# Mutating a minibinder against a Crp/Fnr family transcriptional regulator

The target was a Crp/Fnr family transcriptional regulator from a Gammaproteobacteria bacterium.

Target sequence: MSVNNSNKLKSSADLVELYEAMDDERKRSLCDFSDFLYAKADPISKEIPVPEDIVRPETETVVGAVKRLKTKYHMVESMSVFSAASALMTDHMVKGRDVIEVIDEMEVLFDDAYDELVQENK

Starting binder: MSEEKRRWLKRRLDELVREYEGRLPFSREEAREIRRELSRIMRQIGVSPEKEREIRETYDALAELQPEGEPSSRSLRQIVKVLKELIE

Here is the predicted structure of the unmutated complex.
Amino acid sequence: MSVNNSNKLKSSADLVELYEAMDDERKRSLCDFSDFLYAKADPISKEIPVPEDIVRPETETVVGAVKRLKTKYHMVESMSVFSAASALMTDHMVKGRDVIEVIDEMEVLFDDAYDELVQENK
Amino acid sequence: MSEEKRRWLKRRLDELVREYEGRLPFSREEAREIRRELSRIMRQIGVSPEKEREIRETYDALAELQPEGEPSSRSLRQIVKVLKELIE
């Protein structure tokens, strides 16, 4: 059974597993080919985009804030904040938490995720 | 609202989640059916039109937080949590 589908992108863990299973000749060939591809391709930018310069409106709904923050922090993977953002929205809708407080916490949530992303790529 | 009605509504919400479990994302037809069912349930709970609009917008915003930008079983589970708390 094939370890991979030749047209599917493999994870780095999958590539390591394949490499470890290869004999020395094929390991060398893979390394040489990887070096070749790296040298021929433009480097993938490691720079993380800065958050967009979007002004927070004086009056805003929680839903509006989520949309704005998603746009502002477009480089942050939305699933990384999904659970916490959902909890804040629920607090507002069900428990009546203050809109400004919820949005302030939402701002911190996205900014923290951004900071973590930047730190992980340094 | 009666205790029997509350139990029925919670059961209906659980059935809805179970019916669409694992759909990542929903098809267009599934998304429309779920939206209709959620509307029906919200009306039976008795939420105000303003609260109903807020819940719908929240459901849409949660979809934007999905990788595909489309509603899914994850979005549905979160909205069902909200509705269950409103029933209580």

All structures and binding outcomes described here were predicted by computer rather than measured.

## L62->M

The modelled interface after L62->M was plausibly more stable. In the binder's helix 3, leucine had rested against target F82 and S86, whereas methionine lay against S86 and M89. Its longer, unbranched side chain may have fitted this surface more easily. Binder E64 also gained a salt bridge to target K70. This mutant became the working design.

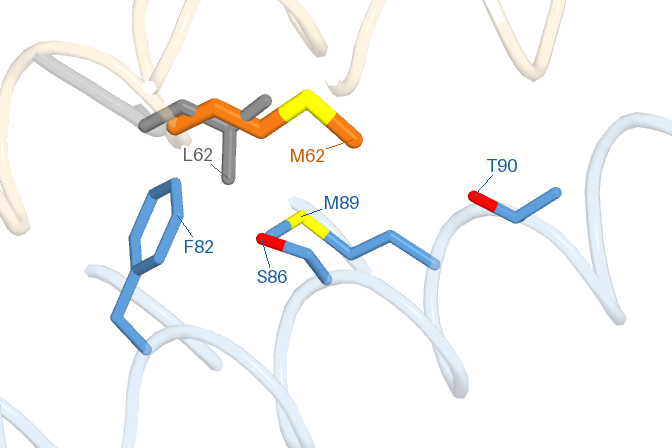
L62->M with target F82, S86, M89 and T90; close-ups show the old side chain in gray, the new one in orange and target residues in blue. Only one of the repeated predictions is pictured each time, with dashes for its possible hydrogen bonds; the discussion ignores those that don't recur across predictions.

## Q66->I and E85->W

The mutant combining Q66->I and E85->W was predicted to be far less able to bind. Binder Q66, in a loop, had touched target F82, and E85, in helix 4, had touched target V94. With both polar residues made hydrophobic, no reliable complex emerged, so neither mutation could be singled out. Both were dropped.

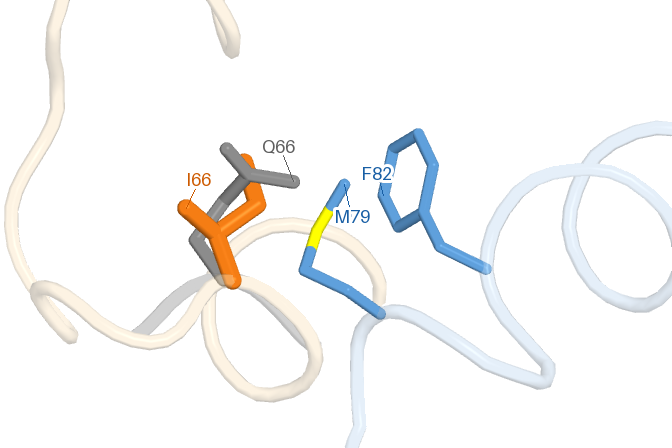
Q66->I with target M79 and F82.

## L65->S and E85->V

Relative to the working design, L65->S with E85->V sharply lowered the predicted affinity. Binder L65 had nestled among target V66, S78 and F82, while E85 met V94. A small, polar serine could hardly have filled the leucine's place, but the mutant's placement was too uncertain to separate this from the valine's effect. The pair was discarded.

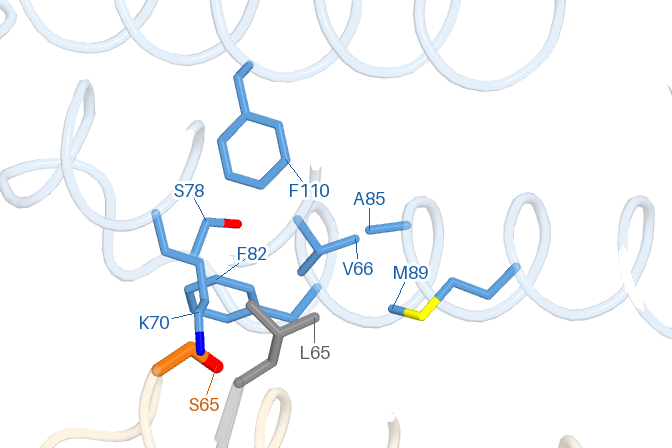
L65->S with target V66, K70, S78, F82, A85, M89 and F110.

## V47->I

Predicted binding was severely impaired by V47->I. Neither side chain at this binder loop position made lasting contact with the target. Farther away, binder E64 lost its salt bridge to target K70, and L65 lost touch with target S78. The contacts did not explain how one added carbon had so large an effect. Valine was retained.

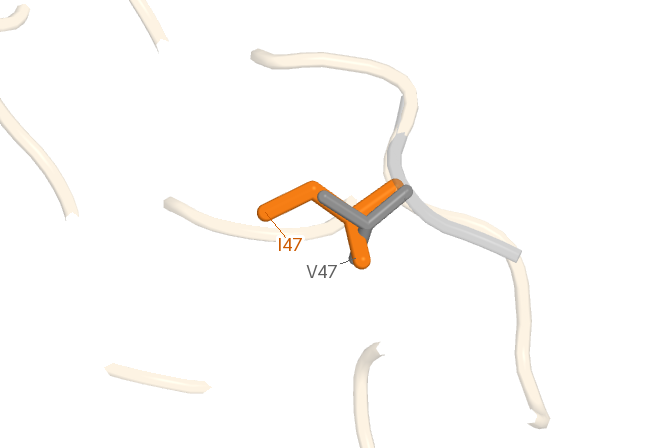
V47->I, with no target residue near enough to be drawn.

## V82->H

After V82->H, the computed interface was much less stable. The binder's valine in helix 4 had sat against target T90 and M93, and with histidine the binder could not be placed reliably. A polar ring was probably a poor match for this largely nonpolar patch. The mutation was rejected.

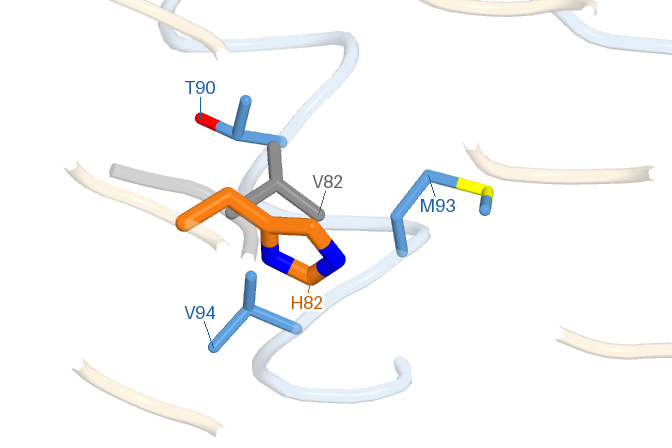
V82->H with target T90, M93 and V94.

## P67->L and L86->Y

Together, P67->L and L86->Y were expected to leave the binder less able to bind. The loop proline had contacted target M79, but leucine made no consistent contact. At binder position 86, tyrosine preserved the contact with target V94, reached M93 and hydrogen-bonded to its backbone.

Elsewhere, binder L65 traded packing against target S78 for a backbone hydrogen bond, while the E64 salt bridge and the contact of Q66 with target F82 disappeared. Removing the rigid proline may have unsettled the loop, although its effect was not isolated. Neither mutation was kept.

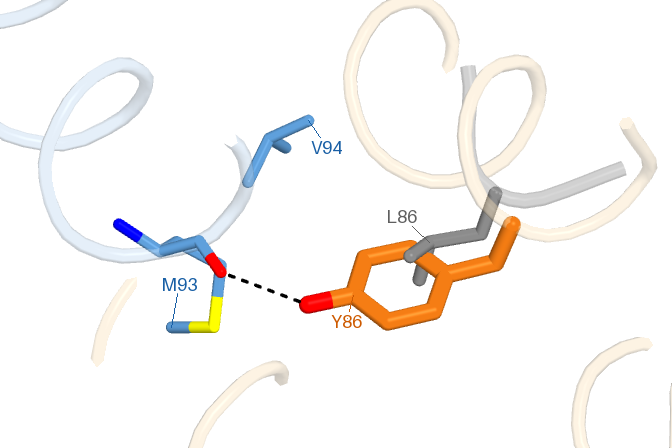
L86->Y with target M93 and V94, the old binder superimposed on the new pose.

## E68->S and V82->L

Compared with the working design, E68->S with V82->L raised the predicted affinity. Binder loop position 68 had no stable target contact before or after. At position 82, leucine kept valine's contacts with target T90 and M93 and extended to V94. Binder K51 and A61 gained packing against target M93 and M89, respectively, while E57 left target V63.

Leucine's longer nonpolar reach offered a likely explanation, though a contribution from serine could not be excluded. Both mutations joined the working design.

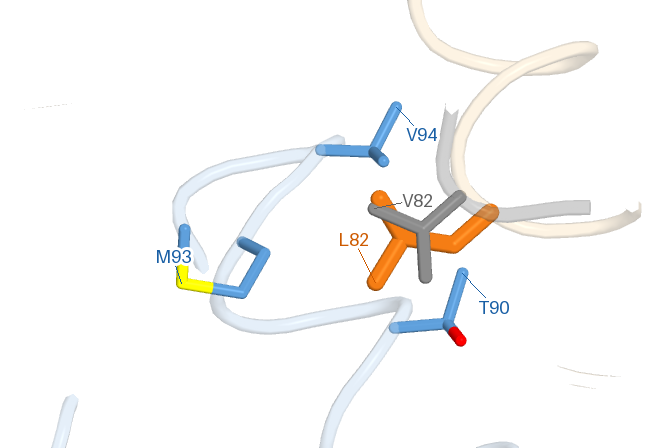
V82->L with target T90, M93 and V94.

## Q66->I

In predicted binding, the single mutant Q66->I was impaired. Isoleucine touched target F82, as glutamine had. However, binder A61 lost target M89, and L65 exchanged its packing against target S78 for a backbone hydrogen bond. Branching close to the backbone may have shifted the loop and its neighbors. Glutamine stayed.

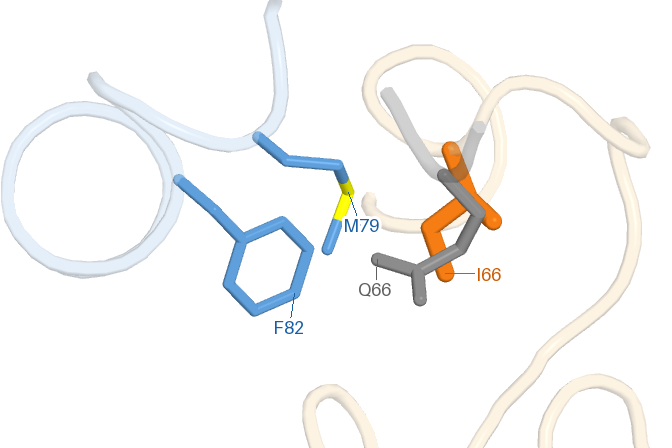
Q66->I with target M79 and F82.

## Q78->M

The modelled interface after Q78->M was about as stable as before. Both side chains, projecting from the binder's helix 4, lay against target F82 and S86. They are similar in length, and making this one nonpolar apparently added little. The working design kept glutamine.

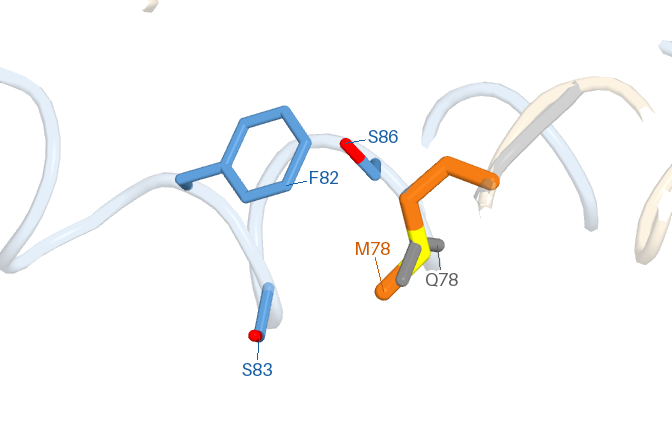
Q78->M with target F82, S83 and S86, the old binder overlaid on the new pose.

## E64->Q

E64->Q was predicted to leave the binder about as able to bind as before. In the current working design, E64 in helix 3 made a backbone hydrogen bond with target K70, whereas glutamine instead leaned against target K67. Despite these neighboring lysines, the negative charge seemed dispensable. The mutation was not adopted.

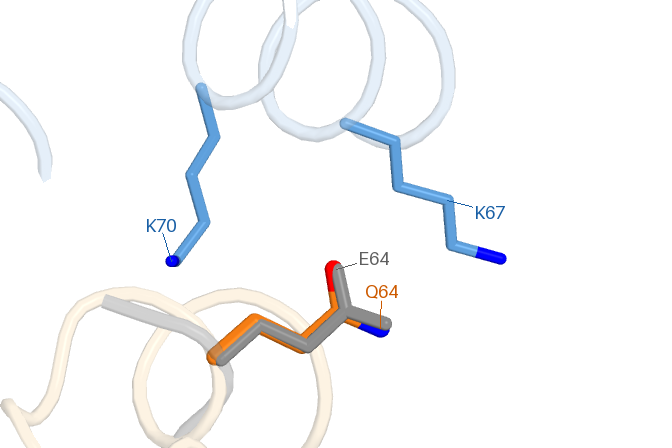
E64->Q with target K67 and K70, the old binder superimposed on the new pose.

## E64->M and Q66->E

Against the working design, E64->M with Q66->E raised the computed affinity. In place of the backbone hydrogen bond to target K70, binder M64 packed against both K67 and K70. Lysine has a long hydrocarbon stem beneath its charged tip, which methionine may have exploited. Binder E66 maintained glutamine's contact with target F82. The gain could not be divided between the two mutations, and both entered the working design.

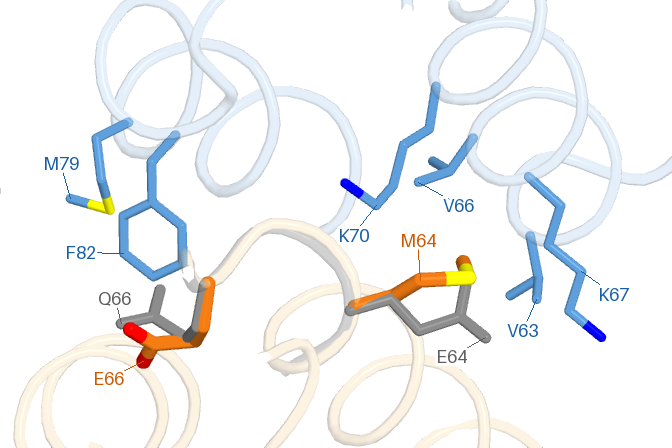
E64->M and Q66->E with target V63, V66, K67, K70, M79 and F82, the old binder overlaid on the new pose.

## A61->Q

Predicted binding was greatly impaired by A61->Q. Alanine in the binder's helix 3 had fitted against target V63 and M89, but glutamine retained only V63. Binder K51 switched its hydrogen bond from the backbone of target M93 to that of V94, and both K51 and E54 stopped packing against M93. Binder I55 and E57 instead met target V94 and M93, respectively.

The rearrangement suggested that the larger side chain had displaced the helix. Alanine was retained.

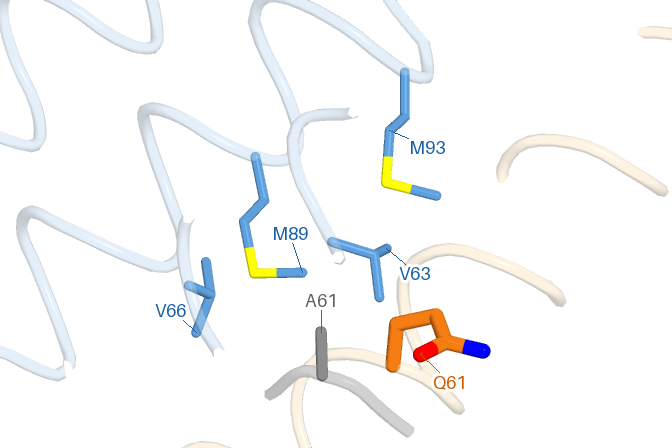
A61->Q with target V63, V66, M89 and M93.

## E66->F and L82->S

With E66->F and L82->S, the modelled interface was far less stable. The binder's new phenylalanine contacted target M79 as well as F82, but serine only grazed target T90, M93 and V94, which leucine had covered. Binder K51 and E54 lost their packing against M93 and P67 lost M79, while M64 gained a backbone hydrogen bond to target K70.

Uncovering the leucine's patch was a plausible cause, although the aromatic ring might also have disturbed the loop. Both mutations were dropped.

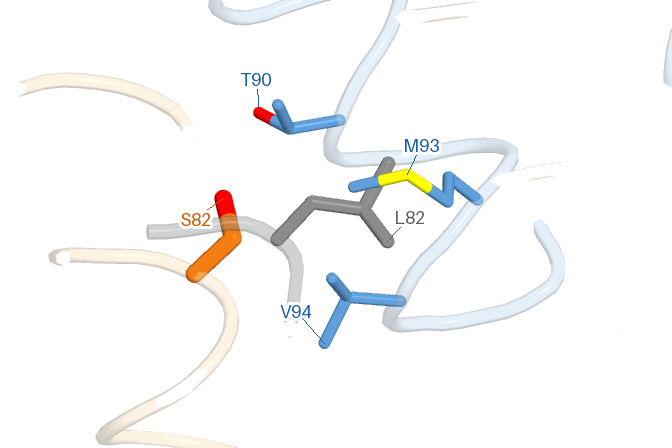
L82->S with target T90, M93 and V94.

## Q78->D and L82->Y

The mutant carrying Q78->D and L82->Y was expected to be much less able to bind. Aspartate formed a hydrogen bond to target S86 but gave up glutamine's packing against F82 and S86. Tyrosine touched target M93 and V94 but missed T90. Binder M62 moved from target M89 to F82, K51 lost its packing against M93, and E85 lost V94.

The new hydrogen bond apparently could not offset the poorer fit, to which either mutation might have contributed. Neither was kept.

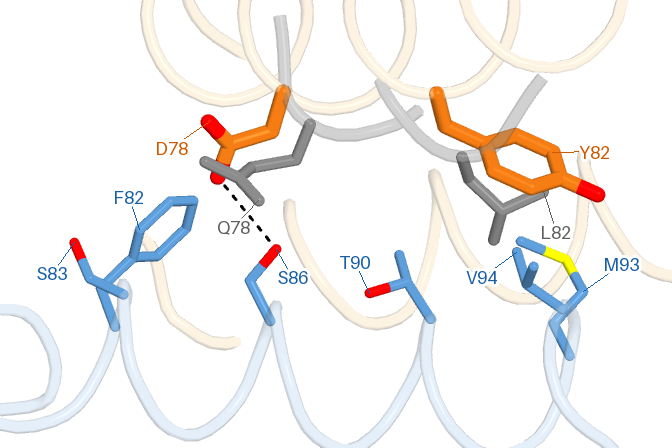
L82->Y and Q78->D with target F82, S83, S86, T90, M93 and V94.

## L24->R and M64->R

L24->R with M64->R neither raised nor lowered the predicted affinity appreciably. Binder loop position 24 made no lasting target contact with either residue. R64 packed against target K67 but no longer K70, and brought a positive charge close to that of K67. Its long stem may have partly substituted for methionine, though position 24 could have masked a penalty. The working design was left as it was.

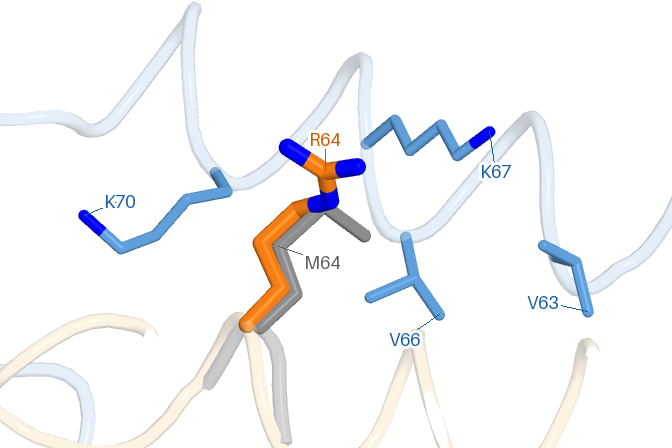
M64->R with target V63, V66, K67 and K70.

## L82->I and L86->N

In predicted binding, the mutant with L82->I and L86->N was heavily impaired. Isoleucine still reached target T90, M93 and V94, whereas asparagine lost the contact that binder L86 had made with V94. Binder K51 also ceased packing against M93. The polar asparagine was the more obvious suspect, but isoleucine's different branching could also have mattered. Both leucines stayed.

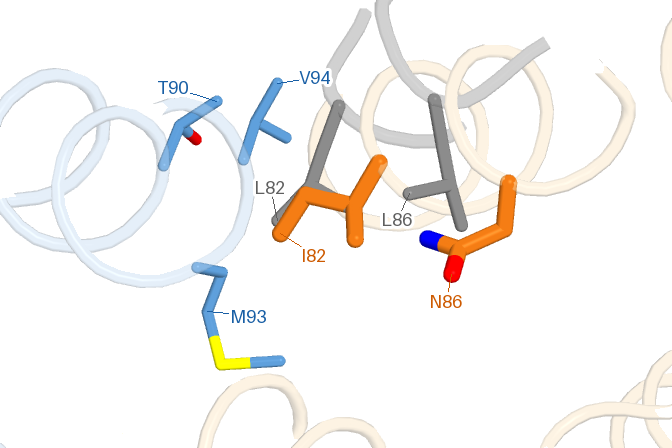
L82->I and L86->N with target T90, M93 and V94.

## K51->I and M64->V

The computed interface after K51->I and M64->V was less stable. Binder K51, in helix 3, had packed against target M93 and hydrogen-bonded to its backbone. Isoleucine, which has no side-chain donor, merely brushed it, and binder T58 lost M93 too. V64 kept methionine's contacts with target K67 and K70. The losses thus pointed toward position 51 without isolating it, and the pair was rejected.

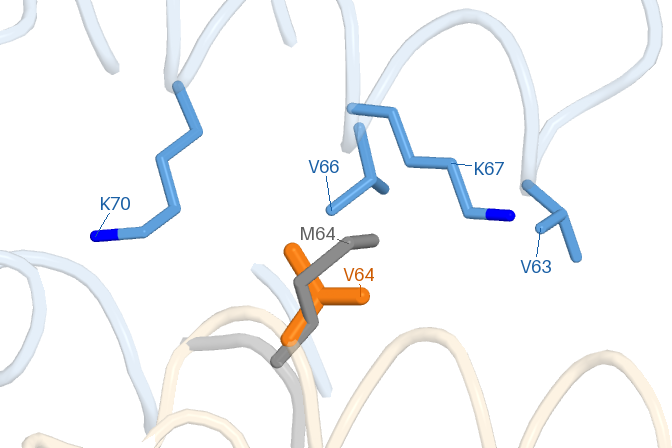
M64->V with target V63, V66, K67 and K70.

## T58->A

T58->A was predicted to leave the binder less able to bind. Threonine in the binder's helix 3 had spanned target M89 and M93, but alanine reached only M93. Binder K51 also lost its packing against M93, and E85 lost target V94. Threonine's extra bulk probably helped fill the space beside the two methionines, and it was retained.

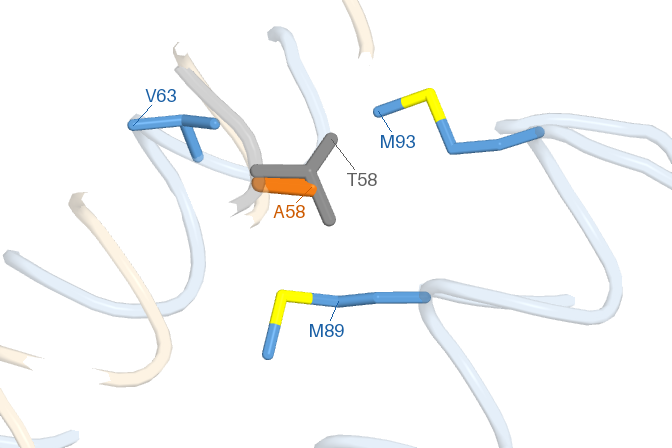
T58->A with target V63, M89 and M93.

## L82->Y and E85->Q

Relative to the working design, L82->Y with E85->Q greatly lowered the predicted affinity. Tyrosine touched target T90, M93 and V94, as leucine had. Glutamine removed the like-charge pairing of binder E85 with target D91 but scarcely reached V94, and binder K51 lost its packing against M93.

Both mutants containing Y82 had fared poorly, suggesting that the ring was too bulky, although it was never tested alone. These mutations were discarded.

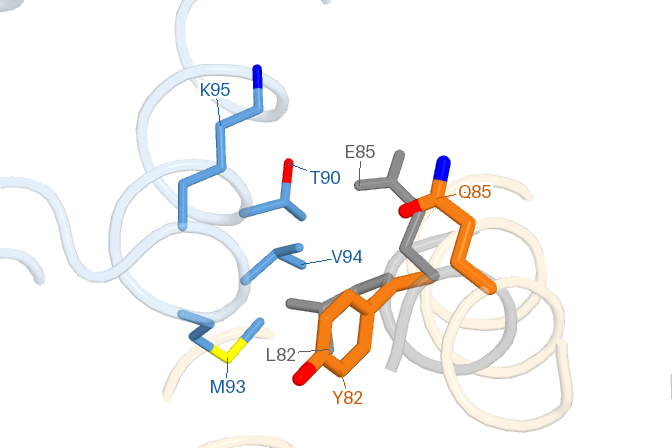
L82->Y and E85->Q with target T90, M93, V94 and K95.

## The final design

The best design overall was the one reached with E64->M and Q66->E, which also carried L62->M, E68->S and V82->L. It was predicted to bind far better than the starting binder, with a confidently modelled interface.

Final binder: MSEEKRRWLKRRLDELVREYEGRLPFSREEAREIRRELSRIMRQIGVSPEKEREIRETYDAMAMLEPSGEPSSRSLRQIVKLLKELIE

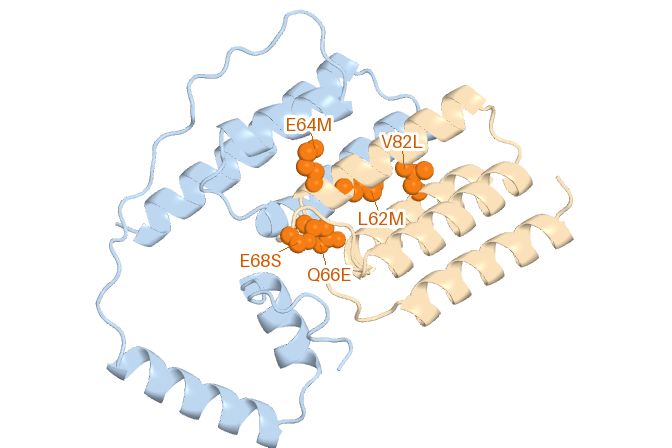
The final complex, with the target in pale blue, the binder in pale orange and side chains that differ from the start as orange spheres.

## What the target wanted from a binder

The predictions favored closely fitted packing over the target's helical surface around M89, T90, M93 and V94. On the binder's helix 3, this meant a small alanine at 61, threonine's moderate bulk at 58 and a flexible methionine at 62, with K51 hydrogen-bonding to the backbone of target M93. On helix 4, it meant leucines at 82 and 86, although their evidence came from paired mutations.

Around target V66, S78, M79 and F82, the favored binder kept hydrophobic L65, rigid P67 and a polar, unbranched residue at 66. Binder position 78 accepted glutamine or methionine. Position 64 tolerated several long side chains beside target K67 and K70 and did not need a negative charge.

The predictions argued against enlarging binder position 61, shrinking 58, placing isoleucine at 66, or putting a ring or a small polar residue at 82. Every mutant that replaced binder E85 also fared poorly, though each carried a second mutation. New hydrogen bonds did not rescue mutants that lost packing, and V47->I showed that even a conservative mutation without target contact could carry a large predicted cost.